User: The target is a putative excisionase from Gammaproteobacteria: MTTAEKLDFRITPAEWFRGNLLAPIFGISSEAARKYRERGVWLDGKHYRKDPMGKYVFNRQAISNWMQERAT

The starting antibody Fv, numbered sequentially along each chain, is: VH: EVQLLESGGGLVQPGGSLRLSCAASGFTVSSSDMSWVRQAPGKGLEWVSSISDEEDLIYYADSVKGRFTISRDNSKNTLYLQMNSLRAEDTAVYYCARLDVDDDDDFNGMDVWGQGTTVTVSS VL: QAVLTQPASLSASPGASASLTCTLRSGINVGNRKIYWYQQKPGSPPQYLLRYKSDSNKQQGSGVPSRFSGSKDASANAGILLISGLQSEDEADYYCMIIHVDSTVFGGGTKLTVL

Predicted complex (target, then binder):
Amino acid sequence: MTTAEKLDFRITPAEWFRGNLLAPIFGISSEAARKYRERGVWLDGKHYRKDPMGKYVFNRQAISNWMQERAT
Amino acid sequence: EVQLLESGGGLVQPGGSLRLSCAASGFTVSSSDMSWVRQAPGKGLEWVSSISDEEDLIYYADSVKGRFTISRDNSKNTLYLQMNSLRAEDTAVYYCARLDVDDDDDFNGMDVWGQGTTVTVSS
Amino acid sequence: QAVLTQPASLSASPGASASLTCTLRSGINVGNRKIYWYQQKPGSPPQYLLRYKSDSNKQQGSGVPSRFSGSKDASANAGILLISGLQSEDEADYYCMIIHVDSTVFGGGTKLTVL
Repeated sequence: MTTAEKLDFRITPAEWFRGNLLAPIFGISSEAARKYRERGVWLDGKHYRKDPMGKYVFNRQAISNWMQERAT
Repeated sequence: EVQLLESGGGLVQPGGSLRLSCAASGFTVSSSDMSWVRQAPGKGLEWVSSISDEEDLIYYADSVKGRFTISRDNSKNTLYLQMNSLRAEDTAVYYCARLDVDDDDDFNGMDVWGQGTTVTVSS
Repeated sequence: QAVLTQPASLSASPGASASLTCTLRSGINVGNRKIYWYQQKPGSPPQYLLRYKSDSNKQQGSGVPSRFSGSKDASANAGILLISGLQSEDEADYYCMIIHVDSTVFGGGTKLTVL
């Protein structure tokens, strides 16, 4: 992540990314993400899904949009 | 061995107050989501309140909001339920329960329950 | 309208299978929720059985026999607890549960009788 941070994110992050990037990109902890998934704040298939290996991946644009809605 | 033990139940008149305690052993209450669940005589389970792990998010059933307060004392490894303005419909066995989290960062239901403490609200 | 609806009772014979349903109210899609199941015998606290969201997102409670399993019926908007090879010890009350928004919700429970 260090190189991308230095370059002001000139490359687009992956559309679906692993949960370890939630904190660096959005300031969202894994515990908060678990609660957002469980409580229906985030929707399966829109904000997140499981990949074929059973690991959670998150939709960059959906979470970005959700963050903007919270701010208003 | 993971255990929960409730105490503090008893007979109280309408409008009265009680504080329930749930002593935990074998794990730290601050590292798990914790809940109170009650069951009126001959009835089903009713969720009452939850307190989250590190973020201290607190939730109440509508039937108890403004009257009940969930809290914990990490130095005593104990969960509490302060019950004020008690009503006859609050008569129930009160359980405390732990909500587990698995290795894949998913909740695994309430995997540990206490034996319950009985609250009776009667004139 | 109740958030979760369960039939009040169900009977089945030893060795048969029982299919216990937990229907979510309109507006809550079963495909997007984990359904948690609990067993309660008279005089005892509930015991966690399992949770089910999908075949790739499920978990069996500690010590719970594999003859207990979860599934869903999307057309009925329902979670299902399947108990195969019924034994007399399976006679109990069964509750479904979801965690939803600001609350945790139990179904009304199903009393399973094994005849």

Model: All structures and binding effects discussed here are computed predictions, not measurements.

User: What does VL D102A do in the first round?

Model: It is predicted to be neutral, so the starting design remains the current lead. The change removes a negative charge from CDR-L3, but neither version can be placed reliably on the target, leaving no contacts to compare.

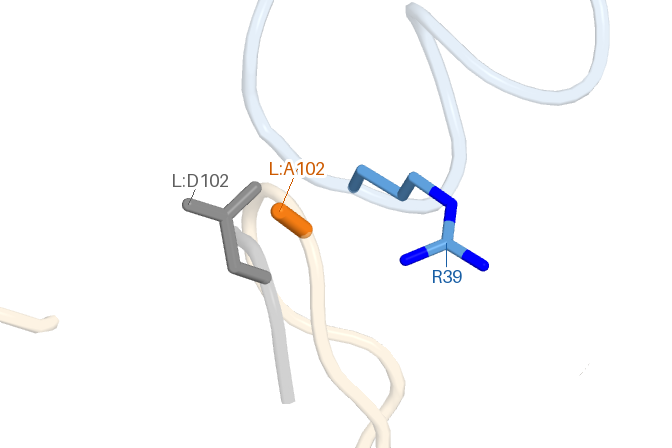
VL D102A is shown with target Arg39, with the old side chain gray, the new one orange and the target blue. Here and below, any dashes link polar atoms that lie close in one sampled model; the text counts only contacts that most of the models share.

User: What about VH D33T/D104E?

Model: The pair underperforms in silico and is dropped. It removes a CDR-H1 charge and lengthens an acidic CDR-H3 side chain. The binding geometry is uncertain before and after, so the cause is unclear.

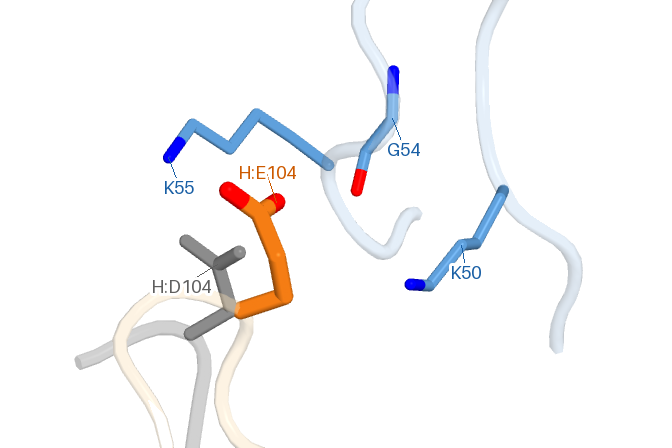
VH D104E is shown with target Lys50, Gly54 and Lys55.

User: And VL I99H?

Model: The predicted effect is positive, and this becomes the current lead. A credible binding arrangement emerges, with His99 in CDR-L3 resting against target Glu38 and Arg39. A polar ring probably suits these charged neighbours better than isoleucine's hydrocarbon.

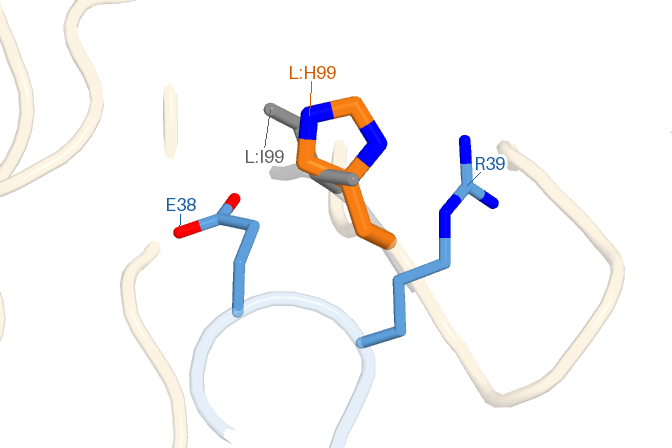
VL I99H appears with target Glu38 and Arg39.

User: How does VL V101K fare?

Model: It is a poorer predicted binder and is set aside. Val101 in CDR-L3 forms a main-chain hydrogen bond with the backbone of target Arg39, whereas the lysine variant has no dependable placement. A positive charge near that arginine may unsettle the loop.

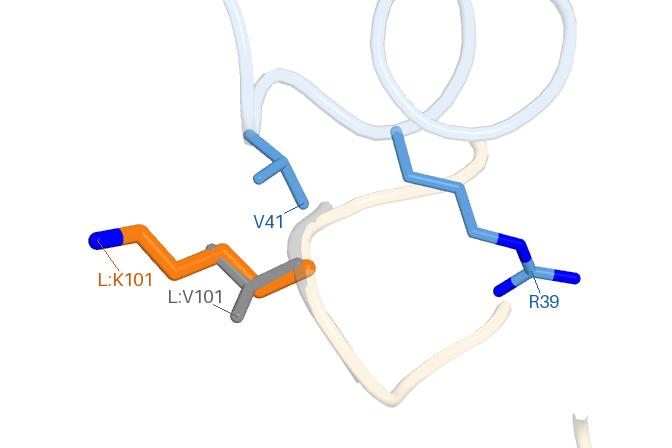
VL V101K is drawn with target Arg39 and Val41.

User: What happens with VL K53Q?

Model: It is predicted to be tolerated, without gain, so lysine stays. Lys53 in CDR-L2 forms a salt bridge with target Asp44 and a hydrogen bond with target Tyr48. Glutamine loses both, but still lies against Asp44 and hydrogen-bonds to it. A new salt bridge between VH Asp104 and target Lys50 may help compensate.

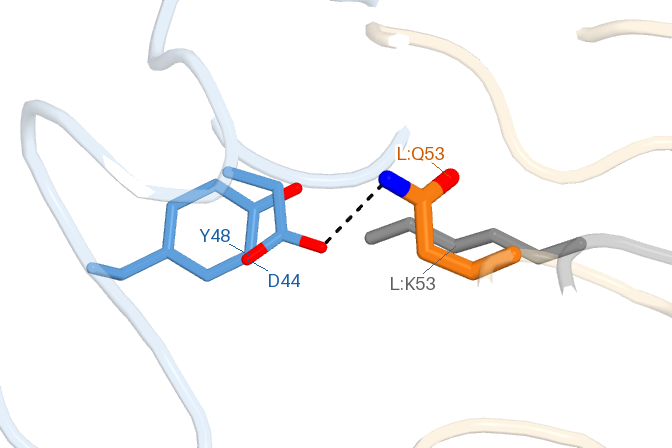
VL K53Q is shown with target Asp44 and Tyr48.

User: What about VH D53E with VL Y36D?

Model: The predicted effect is strongly negative, and the pair is discarded. In the current lead, VH Asp53 in CDR-H2 forms salt bridges with target Arg34 and Lys35, while VL Tyr36 in CDR-L1 packs against target Glu38 and hydrogen-bonds to it. The variant has no reliable binding geometry. Replacing that tyrosine with an acid facing Glu38 is a plausible cause, though this round cannot separate the changes.

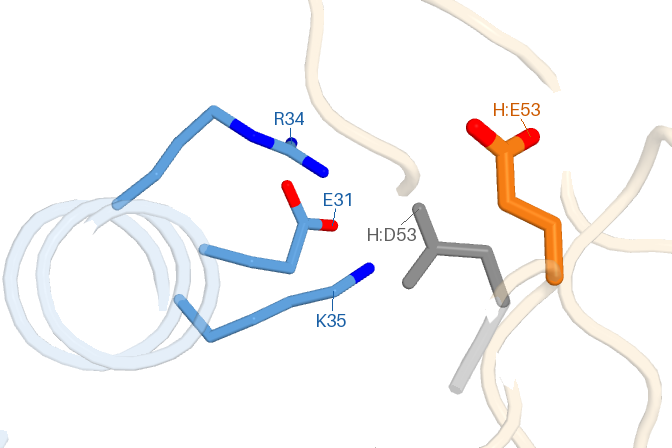
VH D53E appears with target Glu31, Arg34 and Lys35.

User: And VH D105W/F107V?

Model: This combination is predicted to be damaging and is not kept. In CDR-H3, Asp105 pairs with target Arg34 and Arg37, and Phe107 lies against target Arg34, Lys35 and Glu38. After the changes, the complex is no longer well defined. Lost charge pairing, tryptophan's bulk or valine's shorter reach could each contribute.

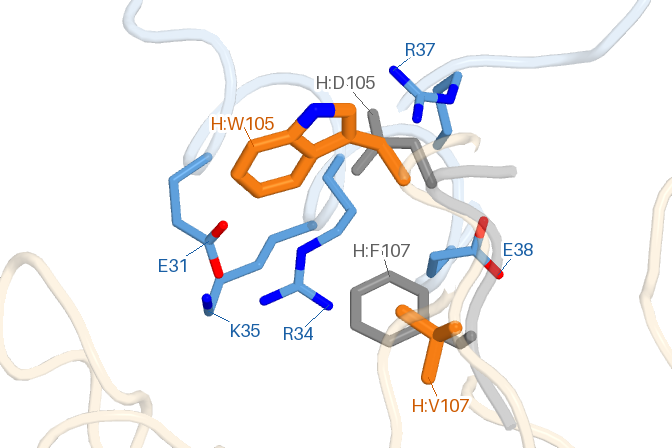
VH D105W/F107V is drawn with target Glu31, Arg34, Lys35, Arg37 and Glu38.

User: How about VH D53E with VL K34R?

Model: This pair outperforms the current lead in silico and replaces it. VL Arg34 in CDR-L1 keeps lysine's salt bridge to target Glu38 and adds a hydrogen bond to target Tyr56. VH Glu53 gives up the aspartate's salt bridges and only grazes target Glu31. Meanwhile, VH Asp104 pairs with target Lys50, and VH Asp106 takes over from VH Asp105 in bridging to target Arg37. Neither change earns sole credit, but VL Y36D now looks the likelier cause of the earlier large loss.

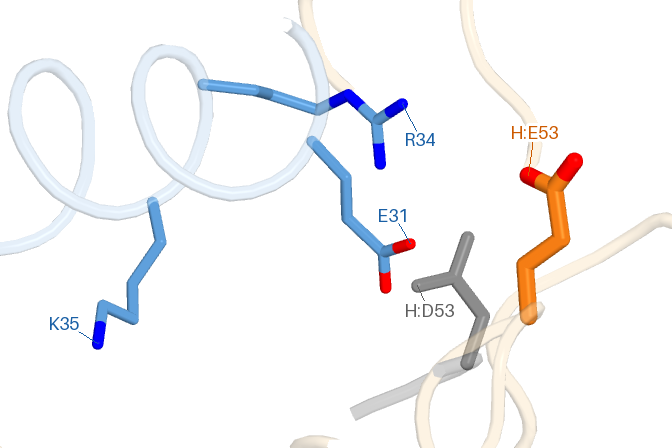
VH D53E is shown with target Glu31, Arg34 and Lys35.

User: What does VH D33E/L57F do?

Model: It gives a better predicted binder, which becomes the current lead. VH Asp33 sits near the like-charged target Glu31, whereas the longer glutamate forms salt bridges with target Lys35 and Arg39. In CDR-H2, Phe57 extends leucine's contact with target Lys35 to Glu31 and Ala32. VH Glu53 also gains a bridge to target Arg34. Better charge matching and broader packing may both help.

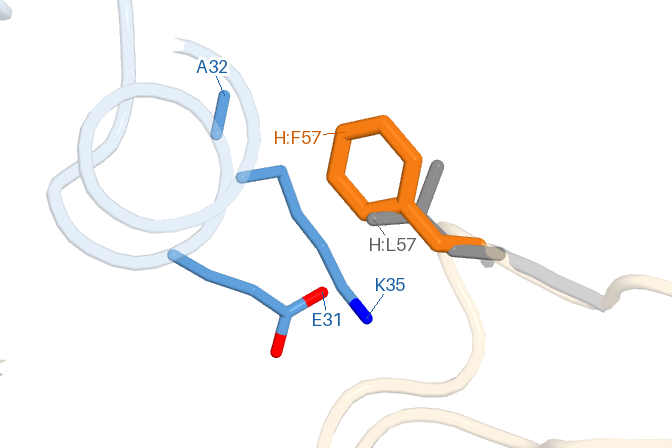
VH L57F appears with target Glu31, Ala32 and Lys35.

User: And VH E33Y/F107D?

Model: The predicted effect is negative, so neither is carried forward. VH Tyr33 still touches target Lys35 and hydrogen-bonds to target Arg39, but loses the salt bridges to them. VH Asp107 gains bridges to target Arg34 and Lys35, yet puts a negative charge beside target Glu38, where phenylalanine packs. That repulsion or the lost glutamate may outweigh the new pairings.

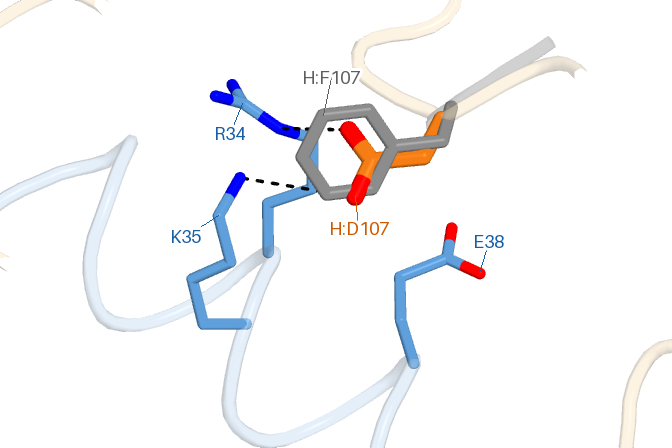
VH F107D is drawn with target Arg34, Lys35 and Glu38.

User: What comes of VL T104Y?

Model: It underperforms in silico, so threonine stays. This CDR-L3 position goes from brushing target Arg39 to brushing target Lys35. Elsewhere new salt bridges form, but VH Tyr59 loses its packing against target Lys35 and Arg39, and VH Asp106 nears the like-charged target Glu38. The larger ring may disturb the interface indirectly.

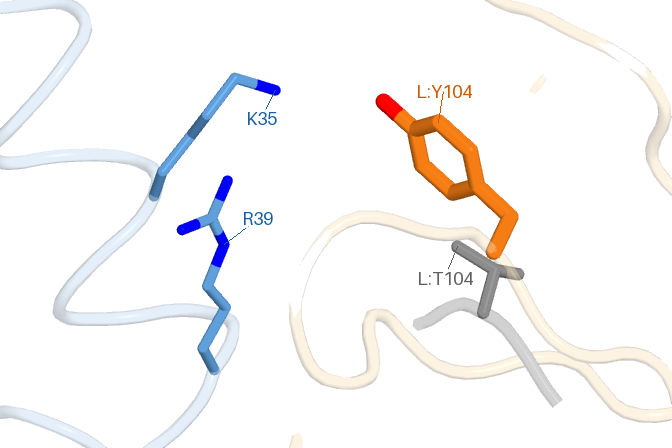
VL T104Y is shown with target Lys35 and Arg39.

User: How does VH F107M fare?

Model: It is predicted to be advantageous and joins the current lead. Methionine keeps the packing against target Arg34 and Glu38 while releasing Lys35. VH Asp105 regains its salt bridge to target Arg37, and VH Asp106 gains one to target Lys50. A flexible hydrophobic side chain may let the acidic loop settle more favourably.

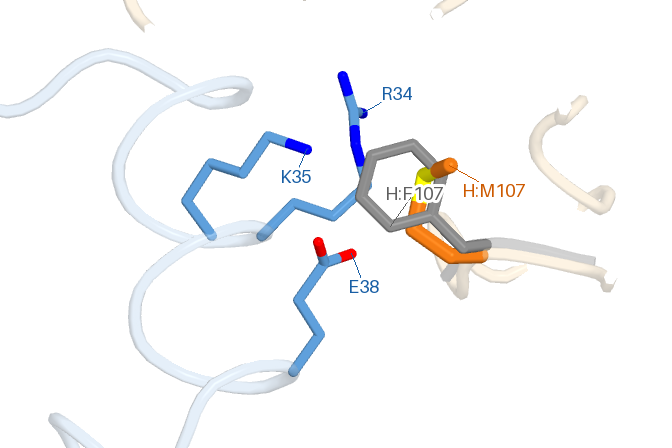
VH F107M appears with target Arg34, Lys35 and Glu38.

User: What about VH D104V?

Model: Predicted binding is essentially unchanged, and aspartate stays. Valine trades salt bridges with target Lys50 and Lys55 for packing against target Tyr56. VH Asp105 loses its bridge to target Arg37, while VL His99 gains a hydrogen bond to target Arg39. The exchanges appear to cancel.

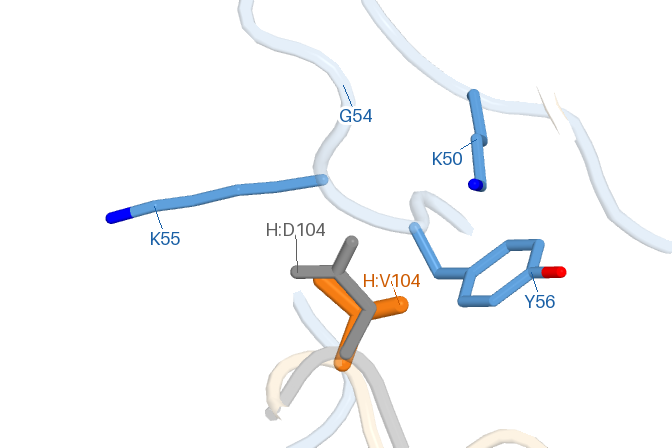
VH D104V is drawn with target Lys50, Gly54, Lys55 and Tyr56.

User: And VH E54Y with VL R34E?

Model: The pair is about level with the current lead in silico and is not adopted. In CDR-H2, Tyr54 keeps the backbone hydrogen bond and packing with target Glu31 while removing a like-charge pairing. VL Glu34 loses arginine's hydrogen bond to target Tyr56 and hardly reaches it. A gain may offset a loss, or both may matter little.

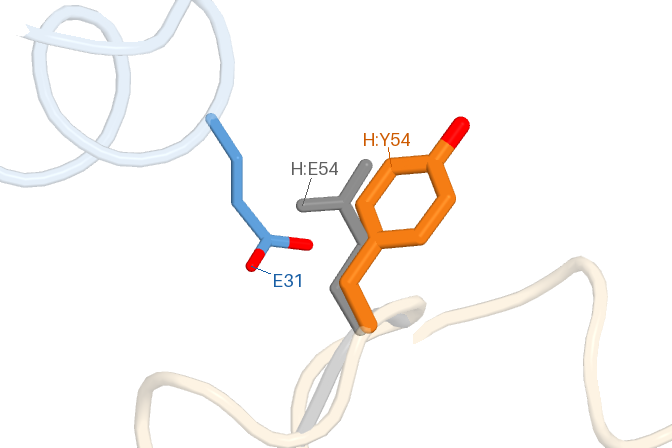
VH E54Y is shown with target Glu31.

User: What does VL N32Y do?

Model: It is predicted to be tolerated but no better, so asparagine stays. Asn32 in CDR-L1 touches target Leu43 and hydrogen-bonds to the backbone of target Asp44. Tyrosine packs against both, perhaps making up for losing that bond and the salt bridge between VH Asp104 and target Lys55.

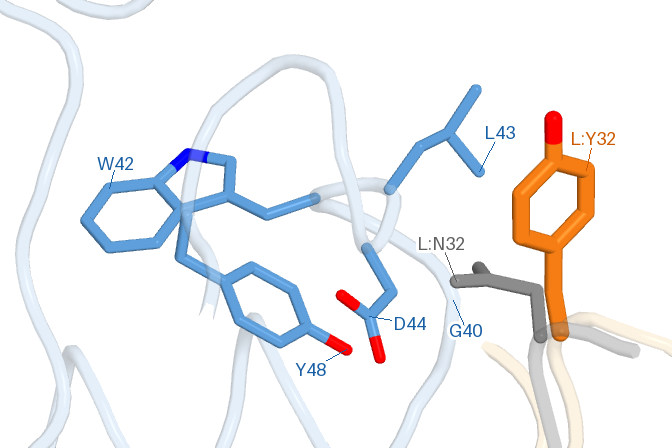
VL N32Y appears with target Gly40, Trp42, Leu43, Asp44 and Tyr48.

User: Which design is best overall?

Model: The one carrying VH D33E/D53E/L57F/F107M and VL K34R/I99H. It is a far better predicted binder than the start, with moderate confidence in its modelled interface: VH: EVQLLESGGGLVQPGGSLRLSCAASGFTVSSSEMSWVRQAPGKGLEWVSSISEEEDFIYYADSVKGRFTISRDNSKNTLYLQMNSLRAEDTAVYYCARLDVDDDDDMNGMDVWGQGTTVTVSS VL: QAVLTQPASLSASPGASASLTCTLRSGINVGNRRIYWYQQKPGSPPQYLLRYKSDSNKQQGSGVPSRFSGSKDASANAGILLISGLQSEDEADYYCMIHHVDSTVFGGGTKLTVL

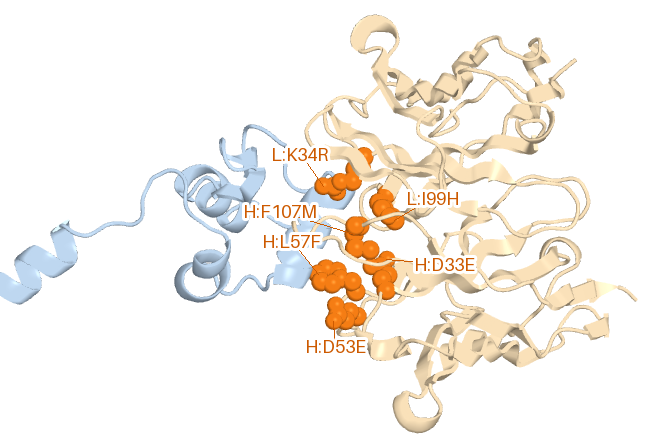
The whole complex is shown with the target pale blue, the binder pale orange and side chains that differ from the start as orange spheres.

User: What does this target want from a binder?

Model: The predictions favour acidic side chains aimed at the target's basic residues: VH Glu33 at Lys35 and Arg39, VH Asp105 at Arg34 and Arg37, and VH Asp106 at Arg37 and Lys50. Against target Glu38 they favour a polar ring at VL 99 and a flexible hydrophobic side chain at VH 107, the gains traceable to single changes. VH Phe57 and Tyr59 add aromatic packing along the target helix, and VL Val101 holds target Arg39 through its backbone.

VL 32, VL 53 and VH 104 accept the alternatives tried, as do VH 54 and VL 34 when changed together. The predictions disfavour lysine at VL 101 and tyrosine at VL 104. Paired changes also suggest keeping the acids at VH 33 and 105, and avoiding new ones at VL 36 or VH 107, where they would face target Glu38.